# Reading a nanobody interface on a Nocardioides sulfotransferase

The target is a sulfotransferase family protein from Nocardioides, or possibly one domain of it. The binding site combines a loop, neighbouring strands and helices, and the end of the chain.

Target sequence: MCPVMCFADRGFVFLSMPKAGSTALQKHFARHAMILFRQPPGMKHMSAVTFETVLAPWLERYGHPRSDYETMCLVRDPLERAMSWWRYRARPEAAGQPNWTGDLSFAEFADRLISGEVPLGTSSNFVTDAAGAVIVDRMYRYEHLEAATAWMAEQLGIAPPVLEPTNVSPARQGEMDAGTRARLEEHYARDLGLYESAL

The binder is a 118-residue nanobody that starts as: QVQLQESGGGLVQPGGSLRLSCIASGRTDSILTIGWFRQVPGKERTFVSGIIVRYDFAYYVNSVKGRFTISRDRAKNTVYLQMNSLKPEDTAVYYCAAYDRSLREYYWGQGTQVTVSS

Predicted complex (target, then binder):
Amino acid sequence: MCPVMCFADRGFVFLSMPKAGSTALQKHFARHAMILFRQPPGMKHMSAVTFETVLAPWLERYGHPRSDYETMCLVRDPLERAMSWWRYRARPEAAGQPNWTGDLSFAEFADRLISGEVPLGTSSNFVTDAAGAVIVDRMYRYEHLEAATAWMAEQLGIAPPVLEPTNVSPARQGEMDAGTRARLEEHYARDLGLYESAL
Amino acid sequence: QVQLQESGGGLVQPGGSLRLSCIASGRTDSILTIGWFRQVPGKERTFVSGIIVRYDFAYYVNSVKGRFTISRDRAKNTVYLQMNSLKPEDTAVYYCAAYDRSLREYYWGQGTQVTVSS
Repeated sequence: MCPVMCFADRGFVFLSMPKAGSTALQKHFARHAMILFRQPPGMKHMSAVTFETVLAPWLERYGHPRSDYETMCLVRDPLERAMSWWRYRARPEAAGQPNWTGDLSFAEFADRLISGEVPLGTSSNFVTDAAGAVIVDRMYRYEHLEAATAWMAEQLGIAPPVLEPTNVSPARQGEMDAGTRARLEEHYARDLGLYESAL
Repeated sequence: QVQLQESGGGLVQPGGSLRLSCIASGRTDSILTIGWFRQVPGKERTFVSGIIVRYDFAYYVNSVKGRFTISRDRAKNTVYLQMNSLKPEDTAVYYCAAYDRSLREYYWGQGTQVTVSS
């Protein structure tokens, strides 16, 4: 999973939303980052608010004022993101861990997700402040990874990398019935709006 | 310092339309997002819609998506909120707000009343 990668010295910071990051980004860009948090998950996937309240003031103290760089992230279709989590948490390696989904249909999982029993935060909470405004400068759709990497490579003065699939969850059979889709679309209405507006 | 001036509020019947304007002046180079909040008496201001000024990324709360459109005229330094299919629950004071990423604070306009009533 891709961590937050700070390139404030080159004008940007990549924030890594859970289940919407790409391991390919870490492979090609991590060596250019001035700061990279590999652990723990809360630092690795720091939200925009956490970045602005914790890391940005620290960067400013050491010569990187907030006005000199943009924050950016990838944004994923929230239904696909939920499906990705459900498939990922069904791995045999996760059996016996909290939030294992191996014995849940997707519909049963969706019920738990809507009720707040799943520790998968929303895309909107990741990129907005408490008042609800988006405070991330640049958002790319997950499917537009090539555009995101081209932009990052340009800021770094390097050739755009050739991307290969590197982080594939095991295949898991399951379809999203129309009722479950409707309920999730209502639950993720804000996230859908953000995703549909992203680059 | 940034100053924000709203206009375009008023009384309209359900199903009607209004267009709000927000003119931004002063030093706007640190402004990340400009947008609209609304406030019903006795309640906190709630976010409605915003636009990221660097590349005009528009975003909305779900209750207004499809009915409201935010847009920007860069030459006039003005942000618009086109409000269509207005409902009584859209009645509120609408505030233009600009988030300054360097200060991590908002600038606010004075507010403009929108009333949707038959």

All structures and binding outcomes here are predictions, with no experiments behind them. Residues are numbered sequentially along each chain, not by an antibody scheme. Each step mutates the reference, meaning the best design so far.

## Around the target's central loop

Problem: Imagine a binder that differs from the starting design only by p.Ile52Leu in CDR2 and p.Tyr99Trp in CDR3. How would its affinity compare?

Solution: Predicted affinity is higher, and this variant becomes the reference. Leu52 rests on target Val134, as isoleucine does. Trp99 keeps tyrosine's contact with target Ile135 and also reaches Glu52. The larger ring plausibly covers more surface, but this step cannot separate the mutations.

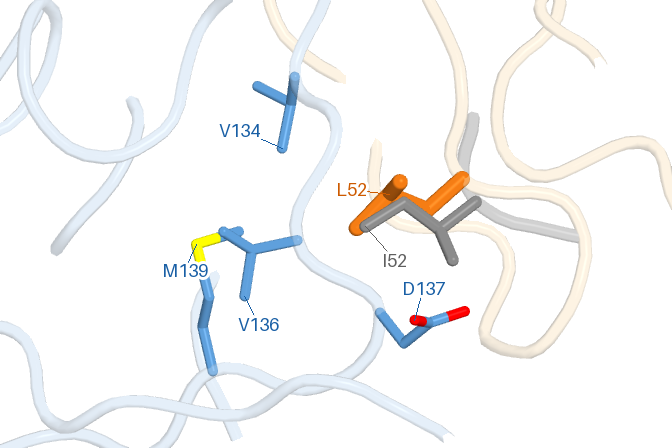
Binder p.Ile52Leu near target Val134, Val136 and Asp137, with the old side chain gray, the new one orange and target residues blue. In every panel, a dashed line is a polar contact in that particular model; some don't hold up in repeat predictions, and the text doesn't count them.

Problem: How should a variant with p.Tyr59Leu in CDR2 and p.Tyr106Asn in CDR3 rank against the reference?

Solution: Far below it, with no reliable binding pose predicted. In the reference, Tyr59 lies against target Ala133, Val134 and Leu194 and hydrogen-bonds to the Val134 backbone. Tyr106 covers target Ala131 and Ala133 and hydrogen-bonds to Asp129. Losing either ring could be responsible.

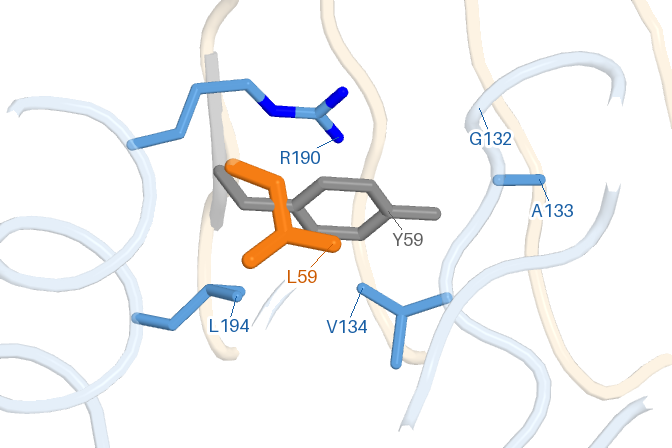
Binder p.Tyr59Leu near target Ala133, Val134 and Leu194.

Problem: Does p.Trp99Asn affect binding?

Solution: It seems to: predicted binding weakens greatly, and the model finds no convincing pose. Small, polar asparagine probably cannot replace the broad ring that spans target Glu52 and Ile135.

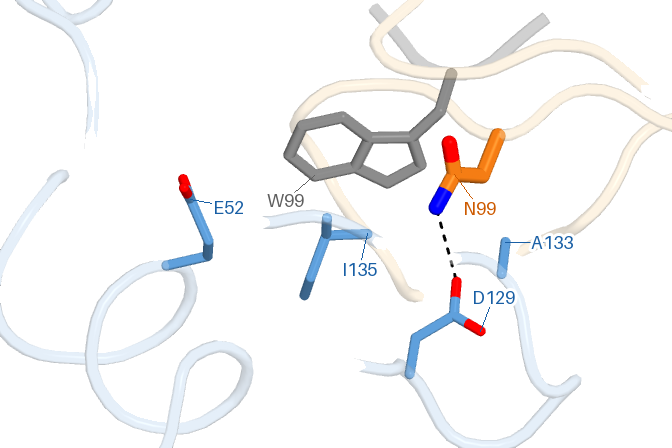
Binder p.Trp99Asn near target Glu52 and Ile135.

## The patch around target Asp137

Problem: Is a variant with p.Tyr55Asn in CDR2 and p.Arg101Glu in CDR3 worse at binding than the reference?

Solution: Yes, far worse by prediction, and its placement is uncertain. The reference's Tyr55 hydrogen-bonds to target Glu70 and Arg138. Arg101 forms a salt bridge with target Asp137 and a hydrogen bond to the Ser67 backbone, despite lying beside positively charged Arg66. Glutamate would face Asp137 with a like charge, though either mutation may contribute.

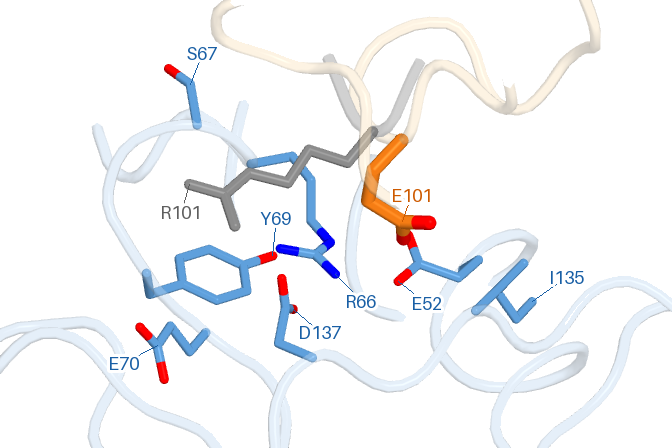
Binder p.Arg101Glu near target Arg66, Ser67 and Asp137.

Problem: Would p.Arg101Leu make a stronger or a weaker candidate?

Solution: Weaker, according to the prediction. Leucine still touches target Arg66 but gives up the Asp137 salt bridge and the Ser67 hydrogen bond. Binder Arg54 picks up a bridge to Asp137, while binder Leu32 and Tyr59 lose contact with target Val136 and Leu194, respectively. Arg101's polar bonds apparently outweigh any repulsion from Arg66.

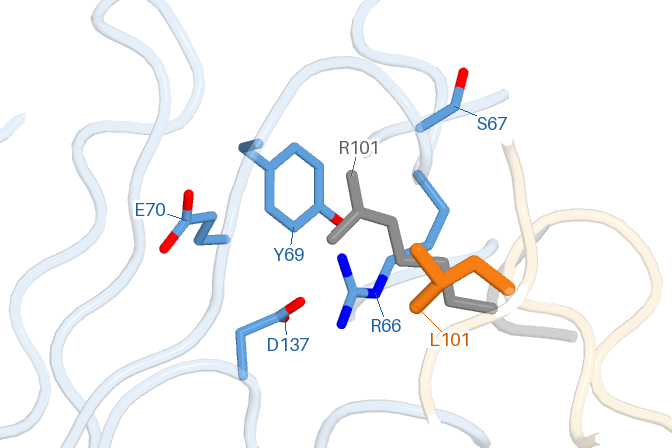
Binder p.Arg101Leu near target Arg66, Ser67 and Asp137.

## CDR2 and the end of the target chain

Problem: Suppose the only mutation is p.Phe57Arg. How would affinity compare?

Solution: Computed affinity is higher, and Arg57 is carried forward. Phenylalanine sits against target Met139, Leu194, Ser197 and Ala198. Arginine instead hydrogen-bonds to the backbone of Ser197 and Ala198 and leans on Leu199. Carbonyl oxygens at a helix end often lack partners, which may explain why a long, positive donor suits this spot.

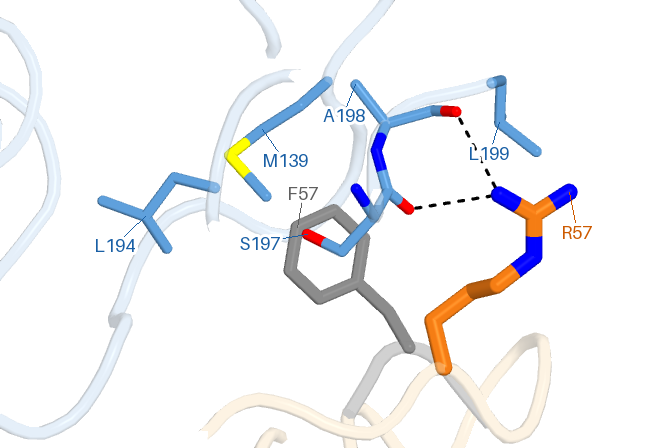
Binder p.Phe57Arg near target Ser197, Ala198 and Leu199.

Problem: Where should p.Tyr55Thr with p.Tyr59Phe rank?

Solution: Above the reference in predicted binding, so both mutations are kept. Thr55 preserves the contacts with target Arg138 and Leu199. Phe59 loses the hydrogen bond to target Val134 and the contact with Ala133, but nestles among Val134, Met139, Leu194 and Ser197. Binder Ala58 gains a backbone hydrogen bond to target Ser197, while binder Leu32 leaves target Val136. A ring without a hydroxyl may suit this largely nonpolar patch, although neither mutation is tested alone.

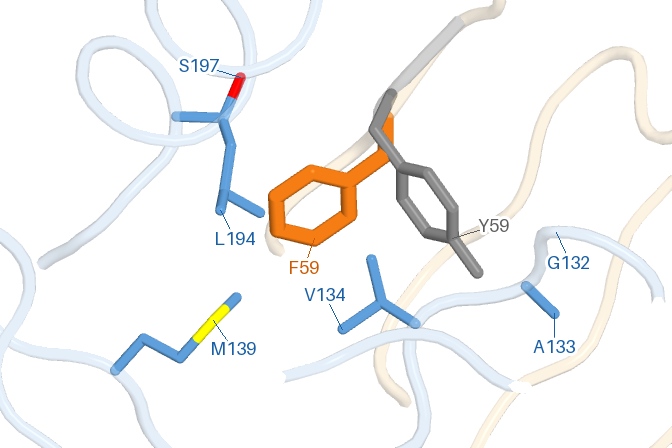
Binder p.Tyr59Phe near target Val134, Met139, Leu194 and Ser197.

## CDR3 and its partners in the other loops

Problem: Does p.Leu103Ala in CDR3 affect binding?

Solution: It doesn't appear to: predicted binding is about the same, and the reference keeps Leu103. Neither side chain makes lasting contact with the target, which probably explains the indifference.

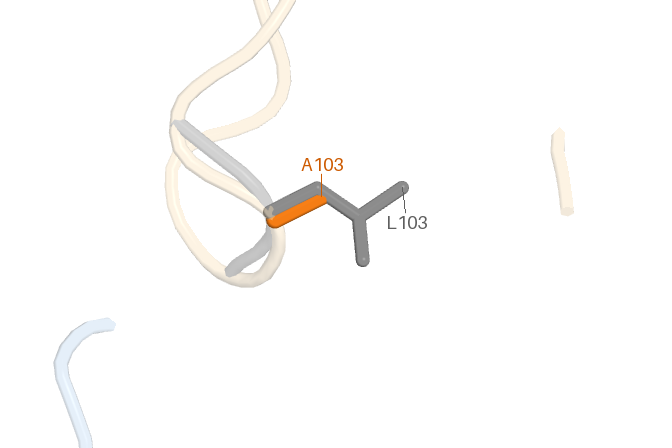
Binder p.Leu103Ala, with no target residue close enough to draw.

Problem: Does p.Arg104Lys with p.Tyr106Phe bind worse than the reference?

Solution: Yes, it is predicted to be far worse, without a dependable pose. Arg104 forms a salt bridge with target Glu60, hydrogen-bonds to the Glu52 backbone and lies against Pro57 and Arg66. Lysine keeps the charge but lacks arginine's flat, branched tip. Phenylalanine lacks the hydroxyl with which Tyr106 can bond to target Asp129. Either seemingly conservative mutation could be costly.

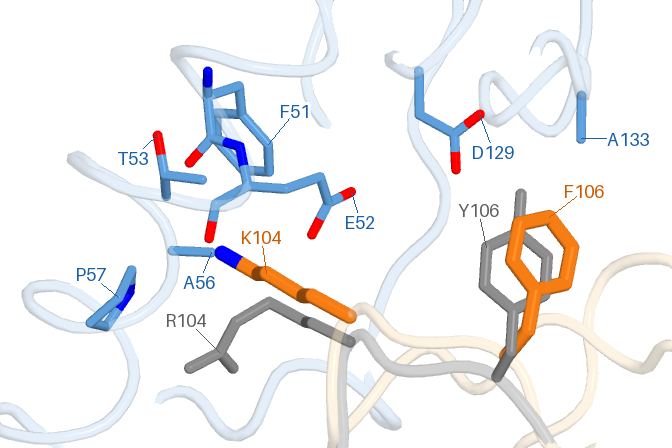
Binder p.Arg104Lys and p.Tyr106Phe near target Glu52, Pro57 and Asp129.

Problem: Would p.Leu32Met in CDR1 with p.Trp99Tyr give a stronger or a weaker candidate?

Solution: A much weaker one, the model suggests. Met32 keeps leucine's contacts with target Ile135 and Asp137, while Tyr99 touches Ile135 but no longer Glu52. Binder Thr33 gains a hydrogen bond to the target's Val134 backbone, and binder Arg101 loses contact with target Ser67. The result fits a preference for tryptophan, but these modest shifts do not fully explain its size, and Met32 may share responsibility.

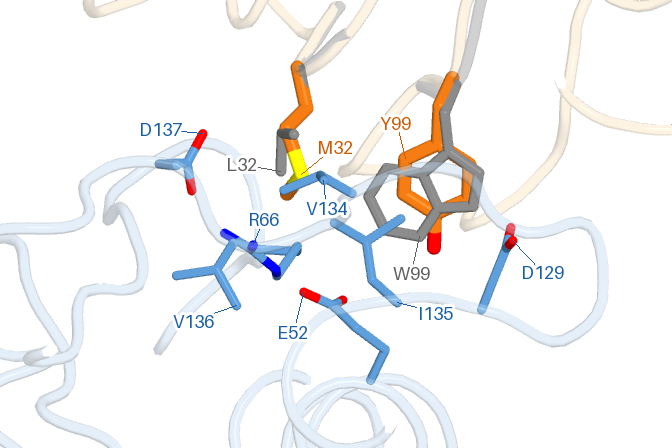
Binder p.Leu32Met and p.Trp99Tyr near target Glu52, Ile135 and Asp137.

Problem: Picture a binder with p.Arg57Lys and p.Arg104Ile. How would its affinity compare?

Solution: Expected affinity is far lower, and no clear pose emerges. Lysine may not reproduce Arg57's bonds to the backbone of target Ser197 and Ala198. Isoleucine can make neither of Arg104's polar bonds, to target Glu52 and Glu60. The two effects cannot be separated here.

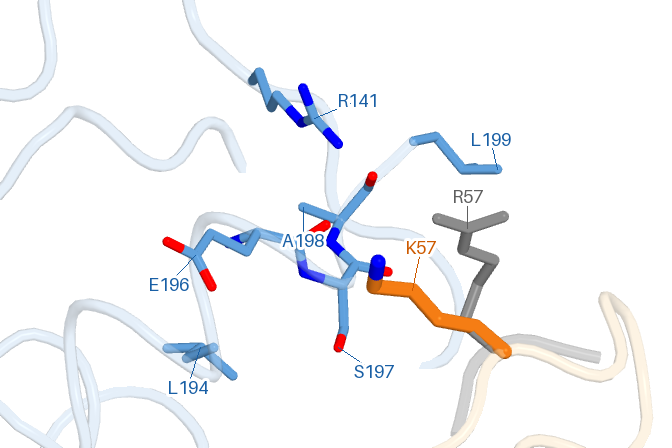
Binder p.Arg57Lys near target Arg141, Ser197, Ala198 and Leu199.

Problem: How should p.Ser102Tyr in CDR3 rank?

Solution: Far below the reference, with no trustworthy complex predicted. Serine only grazes target Ser67, so lost contacts explain little. A bulky ring might crowd the target or reshape CDR3.

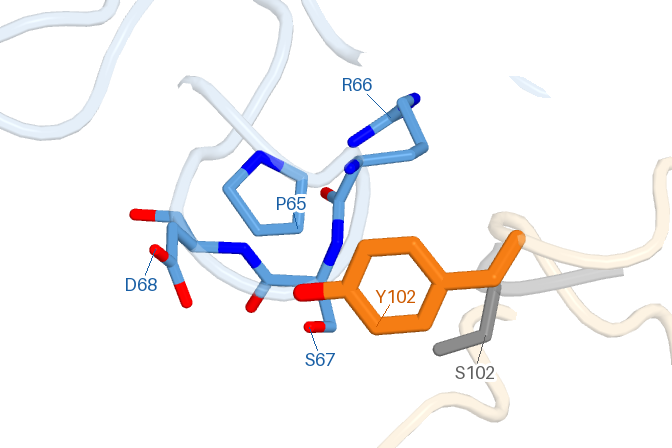
Binder p.Ser102Tyr near target Arg66, Ser67 and Asp68.

Problem: Does p.Arg104Met alone affect binding?

Solution: It seems to: modelled binding weakens sharply, and the pose becomes uncertain. Methionine is long and flexible but cannot form the salt bridge to target Glu60 or arginine's hydrogen bond to the Glu52 backbone. This isolates position 104 and suggests that nonpolar packing there is not enough.

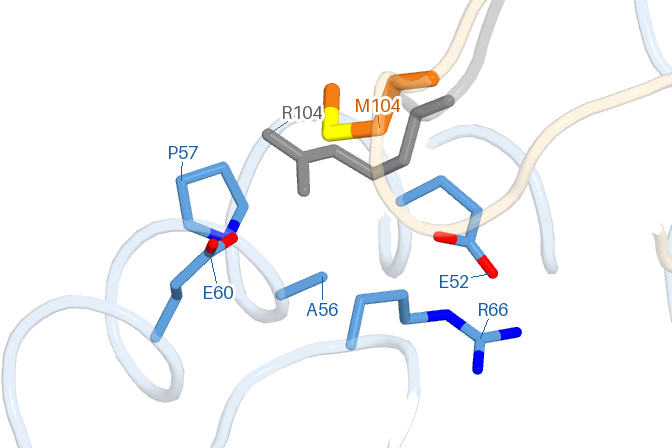
Binder p.Arg104Met near target Glu52, Pro57 and Glu60.

Problem: Is p.Arg101Glu on its own worse at binding?

Solution: Yes, far worse in the prediction. The binder adopts a different pose, with Glu101 against target Val49 instead of Arg66, Ser67 and Asp137. Reversing the charge costs more than leucine does in the earlier step, consistent with repulsion from Asp137 on top of a lost salt bridge.

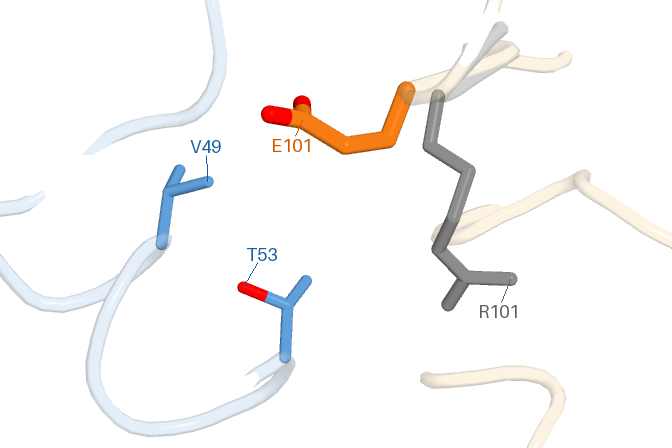
Binder p.Arg101Glu with target Val49 and Thr53.

Problem: Would p.Thr33Asp in CDR1 make a stronger or a weaker candidate?

Solution: Much weaker by prediction, with no settled pose. Threonine only brushes target Val134. The likelier cost is placing a charge beside the nonpolar stretch from Ala133 to Ile135, where it may lose water without gaining a partner.

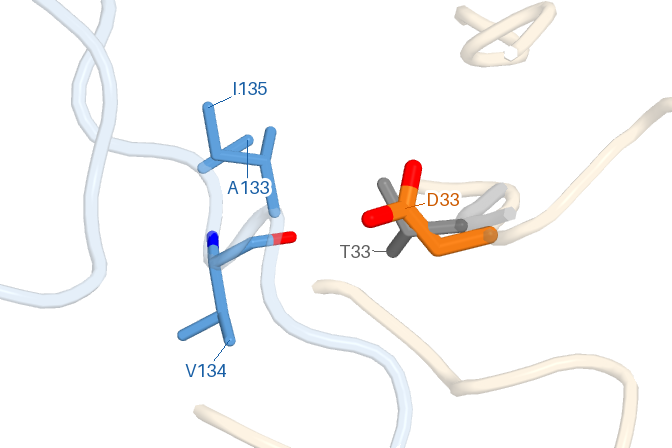
Binder p.Thr33Asp near target Ala133, Val134 and Ile135.

Problem: Imagine p.Thr55Tyr together with p.Tyr106Ile. How would affinity compare?

Solution: Predicted affinity is far lower. Tyr55 hydrogen-bonds to target Glu70 and Arg138 but does not keep threonine's contact with Leu199. Ile106 retains target Ala131 and loses Asp129. The fit along the target loop also shifts: binder Phe47 and Leu52 lose their contacts, while Thr33 and Phe37 gain some. Earlier references tolerate Tyr55, so Ile106 is the likelier cause, though it is not isolated.

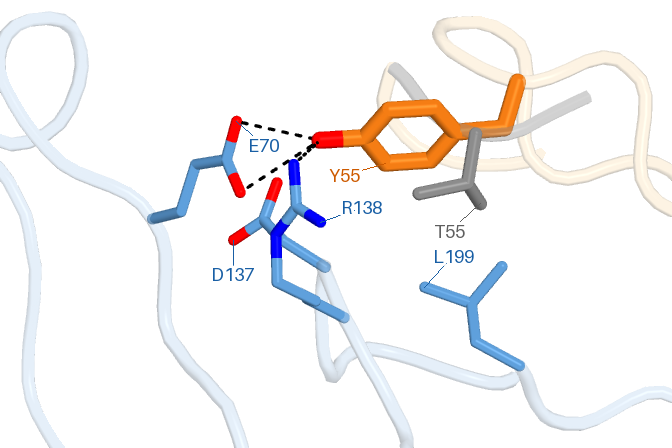
Binder p.Thr55Tyr near target Glu70, Arg138 and Leu199.

## The whole interface

The best design carries p.Ile52Leu, p.Tyr55Thr, p.Phe57Arg, p.Tyr59Phe and p.Tyr99Trp. It is predicted to bind far better than the starting design, with a confidently modelled interface.

Final sequence: QVQLQESGGGLVQPGGSLRLSCIASGRTDSILTIGWFRQVPGKERTFVSGILVRTDRAFYVNSVKGRFTISRDRAKNTVYLQMNSLKPEDTAVYYCAAWDRSLREYYWGQGTQVTVSS

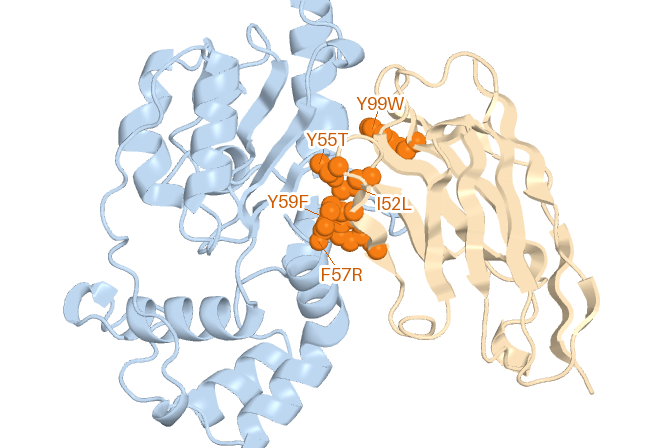
The final complex, with the target pale blue, the binder pale orange and side chains that differ from the start as orange spheres.

The predictions favor a nonpolar centre that covers the target from Ala131 to Ile135. Binder Leu32, Leu52, Phe59 and Trp99 supply it, along with framework Phe37 and Phe47. A large ring is favored at position 99, while the support for Leu52, Thr55 and Phe59 comes only from paired mutations.

Around that centre, they favor arginine at three binder positions: 57 for the backbone at the end of the target chain, 101 for target Asp137, and 104 for target Glu60 and the Glu52 backbone. Tyr106, bonded to target Asp129, also looks worth keeping, although it never changes alone. Salt bridges from binder Arg54 and Lys65 to target Glu70 and Glu196 remain untested.

The predictions disfavor acids at binder positions 33 and 101, nonpolar replacements at 101 and 104, a small polar residue at 99 and a bulky ring at 102. Position 103 tolerates alanine, but the results at 33 and 102 show that having little contact does not make a position free to change.